# Nanobody mutations against a DUF1844 domain-containing protein

Target, a DUF1844 domain-containing protein from Planctomycetota: MSETEATILSRLVDPETPTLSEEAARSILAMRFSADDEATMHVLLDKANAGTITPDEQEVADTYERIGHMLALMQSKARLSLKDSPSAA

Starting nanobody, numbered sequentially along the chain: QVQLQESGGGLVAAGGSLRLSCAASGNSIDNYIVGWYRQAPGKERELVASITVGGFTKYADSVKGRFTISRDNAKNTVYLAMASLKPEDTAVYYCAAKEPSRGRGLVLRPSDDLYWGQGTQVTVSS

Here is the predicted structure of the unmutated complex.
Amino acid sequence: MSETEATILSRLVDPETPTLSEEAARSILAMRFSADDEATMHVLLDKANAGTITPDEQEVADTYERIGHMLALMQSKARLSLKDSPSAA
Amino acid sequence: QVQLQESGGGLVAAGGSLRLSCAASGNSIDNYIVGWYRQAPGKERELVASITVGGFTKYADSVKGRFTISRDNAKNTVYLAMASLKPEDTAVYYCAAKEPSRGRGLVLRPSDDLYWGQGTQVTVSS
């Protein structure tokens, strides 16, 4: 992920500010990649480690990483929001 | 320029659980691939688990199903939840991090130019 994208995402999500409602935070924490997406990325990581990943495969891996980073920031915010809630999930 | 500090190690009975923490300072961890290594007496360091910037994880076969790596970018911290601990899990556990420039850094290797924590001892008694 480019440094510009990472900076924009961090400002957009603002993960250190616990402003999500309990319902929204729970929904965000339930989001996950499908088993097929996890398996696809596992194969791509193995190819990257072995040095056999192609440029097209690298672009797919970069796309997974970019989307995953955004989800991770949102889930960090969600966890922090639930920590401040009286009915934490 | 990231500094890493592990915590949460200790003595635990076989079958027990521990959660290790790797707190980062000096820079945000959210753009780093992070992993946990361990070194048992008389053995080489081995990668136990790693997590990419995007949150994808990889585990050593010896810990798969028992250990879970996770990251909390808001707290600038990476965790290793260890369950069903065995005496052979006894080791010093180290947190390590690498900047994943241009996607080439999807894997953490001991030969990479890694930032290392000081380590935390985990001892599993039978």

All structures and binding effects described here are computed predictions that would need testing by experiment.

## D30->E

Lengthening the binder's D30 in CDR1 to glutamate was predicted to weaken binding greatly. The aspartate had only grazed target H69 and L73, and the mutant could not be placed reliably on the target. Such marginal contacts did not explain so large an effect. The starting design remained the baseline.

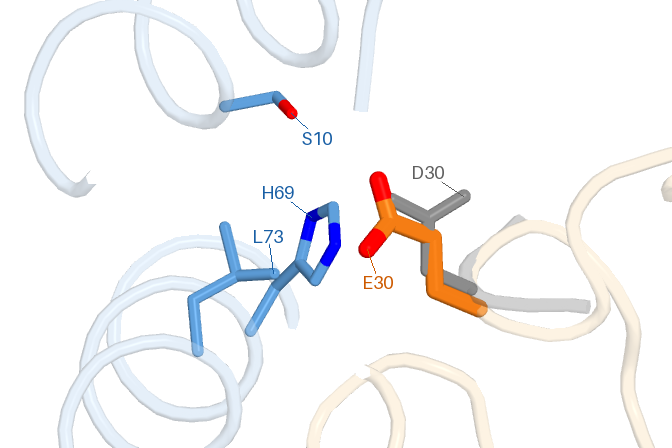
D30->E is overlaid on the earlier pose near target S10, H69 and L73, with the old side chain gray, the new one orange and target residues blue. Only one of the repeated predictions is pictured each time, with dashes for its possible hydrogen bonds; the discussion ignores those that don't recur across predictions.

## D30->G/G54->E/L106->F

This triple mutant was expected to hurt severely. In the baseline, the backbone of G54 in CDR2 hydrogen-bonded to target E65, while L106 in CDR3 lay against target L45, A48 and E65. A new carboxylate beside E65 might have been repelled, but with no dependable model of the complex, none of the three mutations could be singled out.

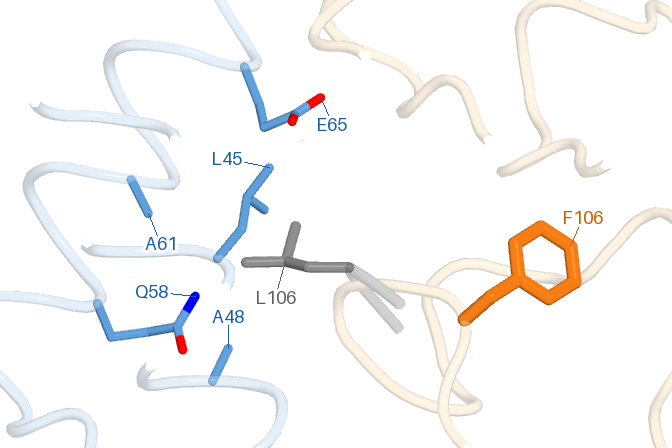
L106->F is overlaid on the earlier pose beside target L45, A48, Q58, A61 and E65.

## D30->G/T52->R/R104->K

Weaker binding was predicted for this combination. In CDR2, T52 had touched and hydrogen-bonded to target E65; arginine formed a salt bridge there and also reached target L45. Binder L106 meanwhile traded its contact with E65 for one with target A61. G30 only skimmed target H69, and K104 lost the arginine's faint contact with target Q58. An attractive charge pair was not enough to displace the baseline.

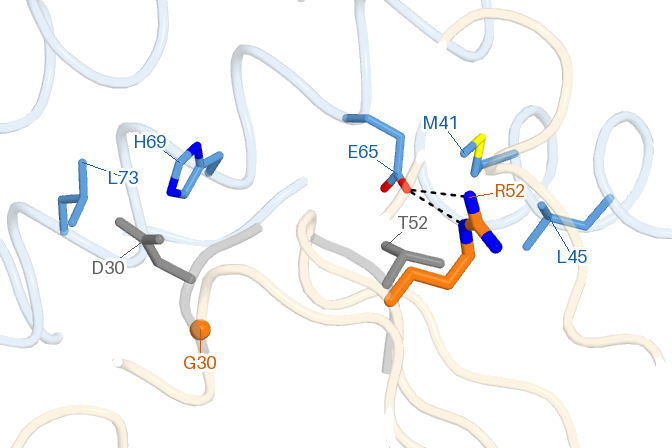
T52->R and D30->G are shown with target M41, L45, E65, H69 and L73.

## D30->E/N31->F

Together, these CDR1 mutations were predicted to strengthen binding. N31 had merely brushed target A6 and H69, whereas phenylalanine settled against A6, T7 and H69, and E30 hydrogen-bonded to target S10. Because D30->E alone had fared badly, the comparison pointed to F31, whose ring probably buried surface that the small, polar asparagine had left exposed. Both mutations entered the baseline.

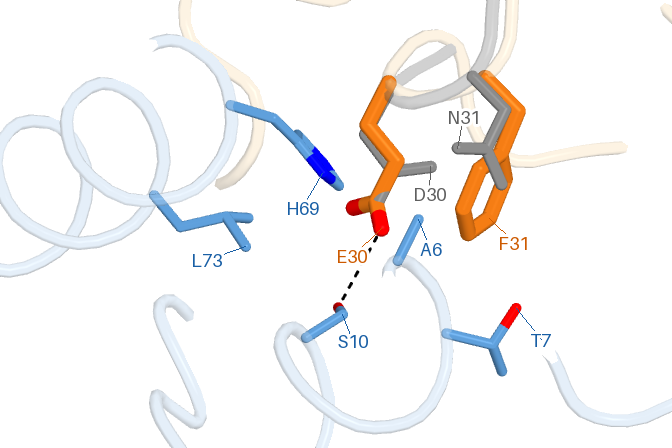
D30->E and N31->F are shown with target A6, T7, S10, H69 and L73.

## F31->I/G54->I/F56->L

The three substitutions were expected to hurt considerably, and no trustworthy binding arrangement emerged. They removed the new F31 ring as well as that of F56, which had rested in CDR2 against target F33, M41 and Y64. They also put a branched side chain at position 54, whose backbone had bonded to target E65. Aliphatic residues may have matched these surfaces poorly, although the effects were inseparable.

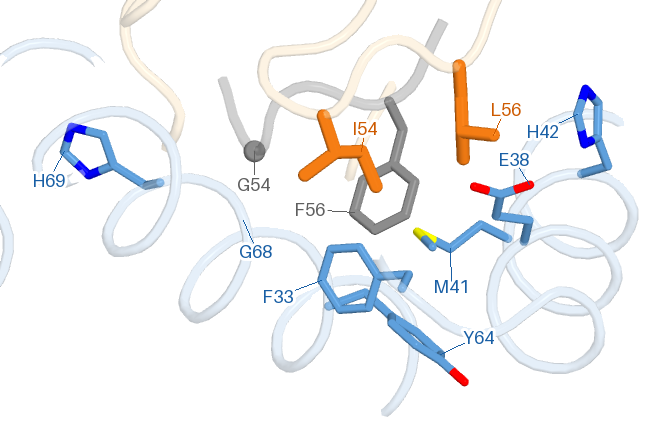
F56->L and G54->I are shown with target F33, E38, M41, H42, Y64, G68 and H69.

## T52->A/G54->Q

A large loss of binding strength was predicted for this CDR2 pair. Both original residues had hydrogen-bonded to target E65. Alanine lacked the threonine hydroxyl, and glutamine may have restricted a backbone shape available to glycine, but the mutant's position was too uncertain to check either idea.

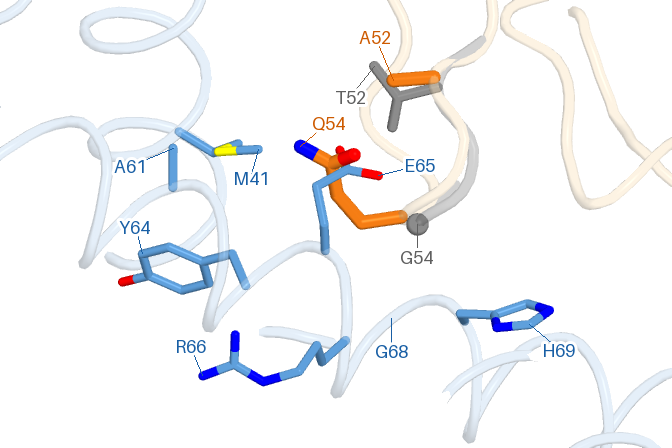
G54->Q and T52->A are overlaid on the earlier pose near target M41, A61, Y64, E65, R66, G68 and H69.

## T52->V/V107->T

Exchanging threonine and valine at these sites was predicted to weaken binding sharply. The shapes hardly changed, but position 52 lost the hydroxyl that bonded to target E65, while position 107 in CDR3 gained one where valine had leaned on target A48 and N49. Either polarity change could have mattered; no reliable complex was obtained.

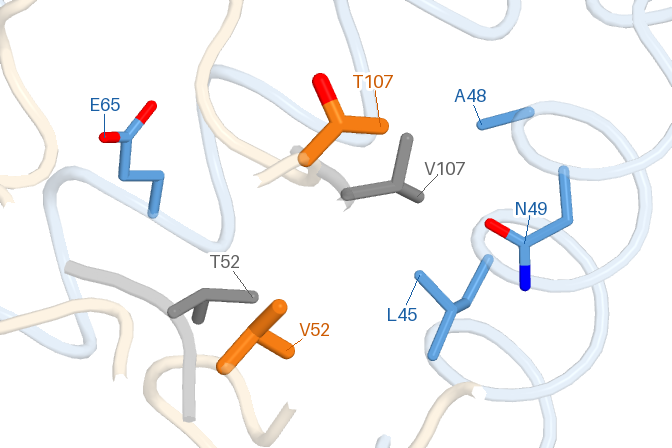
V107->T and T52->V are shown with target L45, A48, N49 and E65.

## G54->D/V107->I

This mutant was expected to hurt badly, and its placement was again unresolved. Aspartate brought negative charge to a position that had bonded to target E65, and isoleucine added bulk where V107 met target A48 and N49. Repulsion and crowding were both plausible. The baseline still carried only D30->E/N31->F.

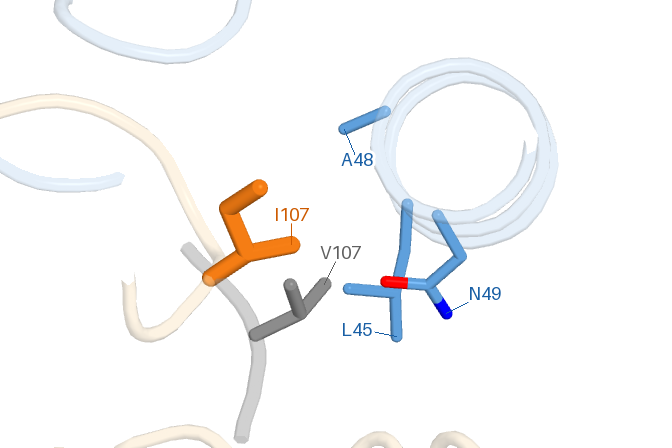
V107->I is shown beside target L45, A48 and N49.

## S28->I/K58->Y/R102->G

Stronger binding was predicted for this set. In CDR2, K58 gave up a salt bridge with target D46, and tyrosine lay against D46 and N49 instead. Position 28 in CDR1 made no lasting contact before or after, while G102 in CDR3 lightly touched target T4, where arginine had held no stable contact.

The binder also shifted. Its E30 paired with target R79, which had previously paired with binder D72. F31 left target A6 and gained A72 and L73, while L106 lost target A48. The broad tyrosine ring was a plausible contributor, but the gain belonged to the whole set, which became the new baseline.

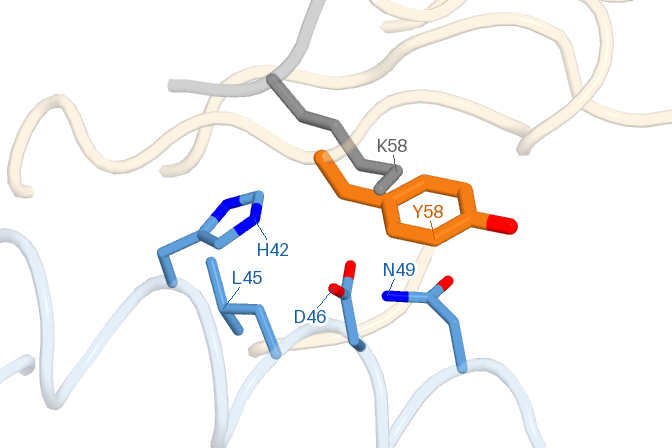
K58->Y is shown with target H42, L45, D46 and N49.

## T57->E/Y58->L/Y59->T

Changing these consecutive CDR2 residues was expected to hurt. L58 kept the tyrosine's contacts with target D46 and N49 and added L45, which binder T52 also reached. Position 57 remained marginal to target H42 and L45, as did position 59 to D46. The contacts offered no clear explanation, and the baseline stood.

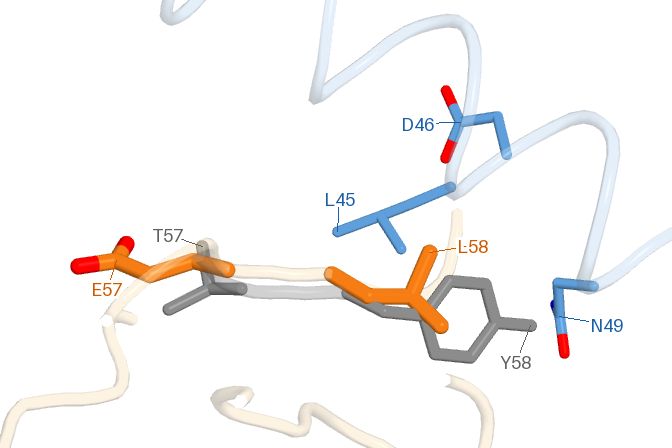
Y58->L and T57->E are shown with target L45, D46 and N49.

## L106->Y

This single CDR3 mutation was predicted to strengthen binding. Leucine had contacted target L45, A61 and E65. Tyrosine retained these, extended to M41, A48 and D62, and hydrogen-bonded to D62. It probably suited the site by covering nonpolar helical surface while offering a hydroxyl to the acidic edge.

Neighboring contacts rearranged. Binder T52 left target E65 for L45, and the V53 backbone also released E65, which now bonded to the backbone of binder G105. F56 gained contact with target E38. Y106 was carried forward.

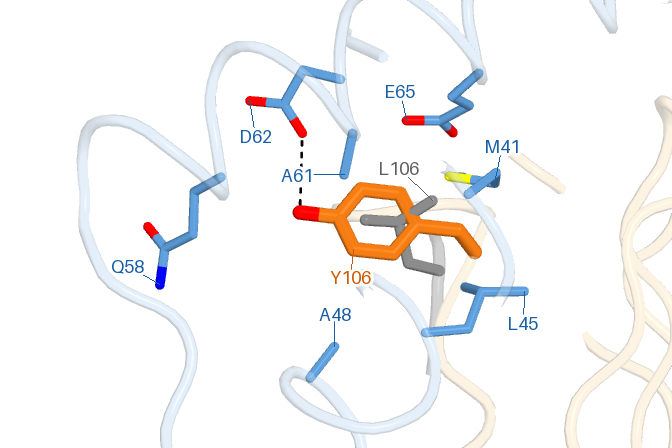
L106->Y is shown with target M41, L45, A48, Q58, A61, D62 and E65.

## T52->K/F56->I/G105->Y

Binding was predicted to weaken markedly with these mutations. K52 kept target L45 and formed a salt bridge with E65. However, I56 lost the target aromatics F33 and Y64, touching E38, M41, H42 and L45 instead. Y105 lost the glycine's backbone bond to E65 and made only glancing contacts. Target D46 also parted from binder Y58 and framework K64. As with R52, the added salt bridge apparently could not offset the accompanying changes.

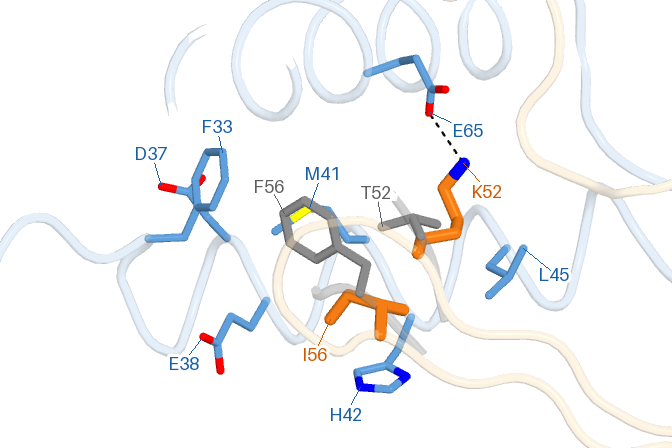
F56->I and T52->K are shown with target F33, D37, E38, M41, H42, L45 and E65.

## Y58->S

Serine at position 58 was expected to hurt. In the current baseline, Y58 spanned target L45, D46 and N49. Serine still touched L45 and hydrogen-bonded to the other two, and the binder's T57 backbone bonded to target H42, although F31 lost target H69. The new hydrogen bonds, which would compete with water, seemed a poor exchange for the ring's broad coverage.

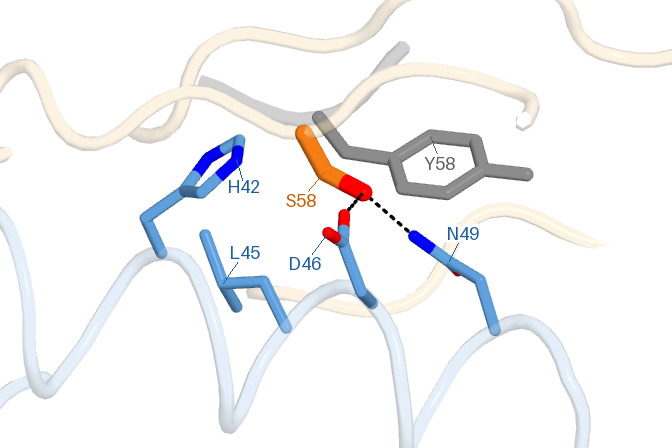
Y58->S is shown with target H42, L45, D46 and N49.

## E99->R/Y106->L

This CDR3 pair was predicted to weaken binding. R99 formed a salt bridge with target E3, where glutamate had made no persistent contact. L106 surrendered target M41, A48 and D62, including the hydrogen bond. Binder T52 regained its bond to target E65, but G105 lost its own, and E30 lost one to target S76. The result agreed with the earlier preference for Y106, though the effect of R99 was not isolated.

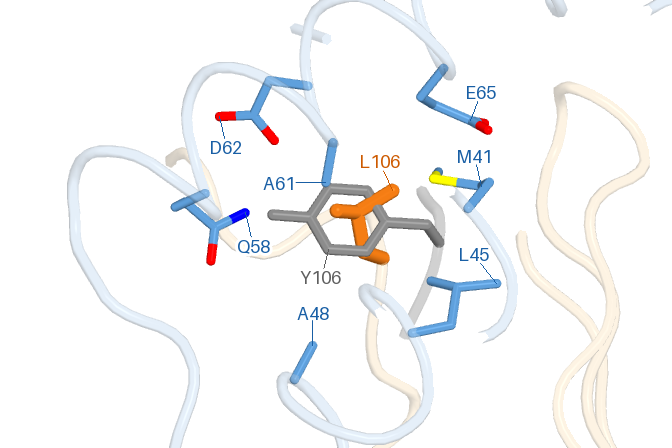
Y106->L is shown with target M41, L45, A48, Q58, A61, D62 and E65.

## Y58->T

Threonine at position 58 was expected to hurt severely. It kept only target L45, with neither the tyrosine's coverage of D46 and N49 nor the serine's hydrogen bonds to them. That may explain why it fared worse than serine. Y58 stayed in the baseline.

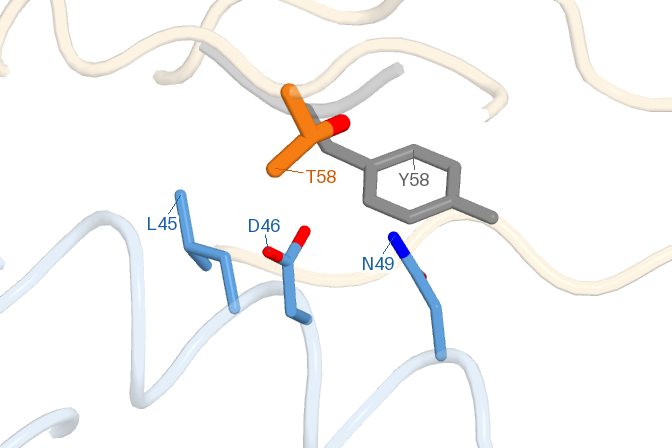
Y58->T is shown with target L45, D46 and N49.

## G54->L/F56->S

Much weaker binding was predicted for this mutant. G54 had by now only skimmed target F33 and G68, and leucine pressed against both, plus L71 and A72. S56 hydrogen-bonded to target E38 but abandoned F33, M41 and Y64. Binder T52, V53 and Y58 lost target L45, H69 and D46, respectively. There was room for leucine in the model, but its contacts apparently did not compensate for the missing ring and the disturbed loop.

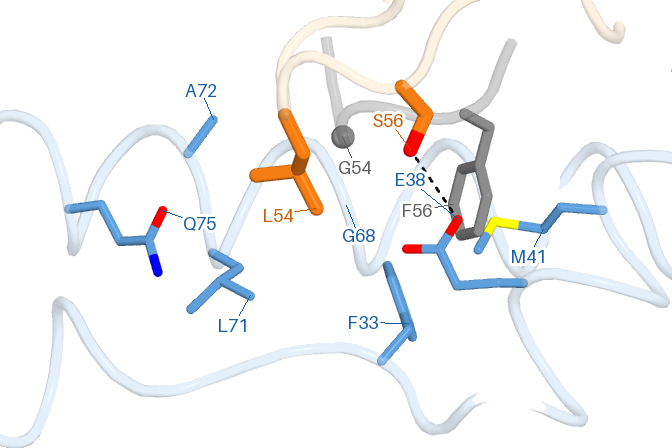
F56->S and G54->L are shown with target F33, E38, M41, G68, L71, A72 and Q75.

## E30->D/G54->D/G105->N

These mutations were predicted to weaken binding substantially. E30 had hydrogen-bonded to target S76 and paired with R79, whereas the shorter aspartate held neither. D54 touched target G68, and N105 kept the backbone bond to target E65 while adding a side-chain bond. The binder shifted, with F56 losing target Y64, Y58 losing L45 and K64 losing D46. The damage was distributed, and no single cause could be assigned.

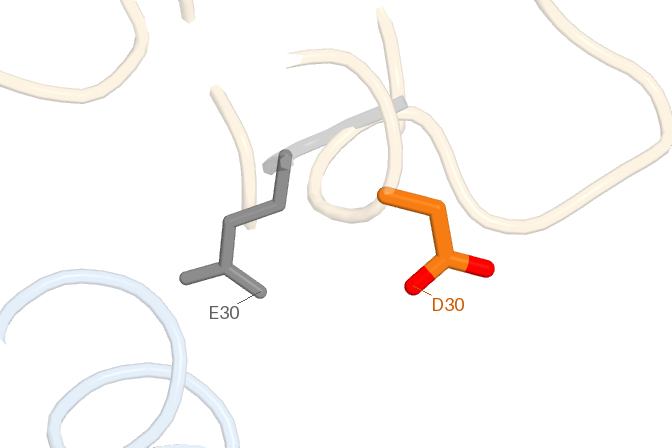
E30->D is shown with the old binder overlaid on the new pose and no target residue close enough to draw.

## What the predictions favor

The best design was the baseline established by L106->Y, carrying S28->I/D30->E/N31->F/K58->Y/R102->G/L106->Y. Its interface was modelled with confidence, and it was predicted to bind far more strongly than the starting nanobody.

Final sequence: QVQLQESGGGLVAAGGSLRLSCAASGNIIEFYIVGWYRQAPGKERELVASITVGGFTYYADSVKGRFTISRDNAKNTVYLAMASLKPEDTAVYYCAAKEPSGGRGYVLRPSDDLYWGQGTQVTVSS

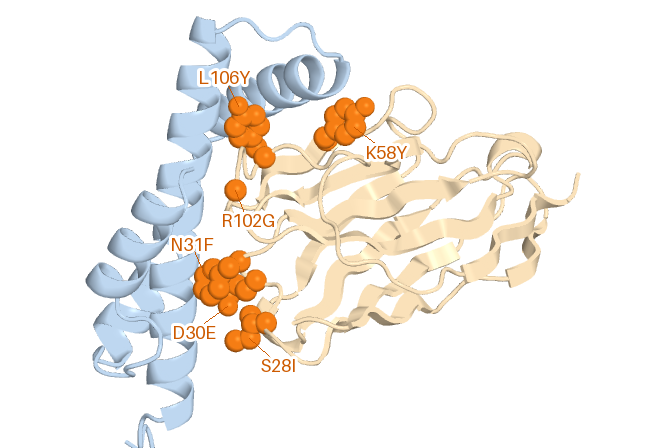
The final complex is shown with the target pale blue, the binder pale orange and side chains that differ from the start as orange spheres.

The predictions favored aromatic side chains spread across the target's helices. Binder F31 covered target H69, A72 and L73, and F56 met F33, E38, M41 and Y64. Y58 spanned target L45, D46 and N49, while Y106 covered the surface around L45 and A61 and bonded to D62. Single mutations supported both tyrosines; the case for F56 rested on combined changes.

Polar contacts bordered these rings: binder E30 with target S76 and R79, K64 with D46, R104 with Q58, and the G105 backbone with E65. Glutamate at position 30 was favored only in company with F31. Binder T52 and V53 supplied smaller contacts with target L45 and H69.

The predictions argued against shrinking the aromatic residues, or expecting an extra salt bridge or hydrogen bond to repay lost surface contact. They also favored retaining T52, G54, G105 and V107, since every mutant that altered them fared worse, although none of these positions was changed alone.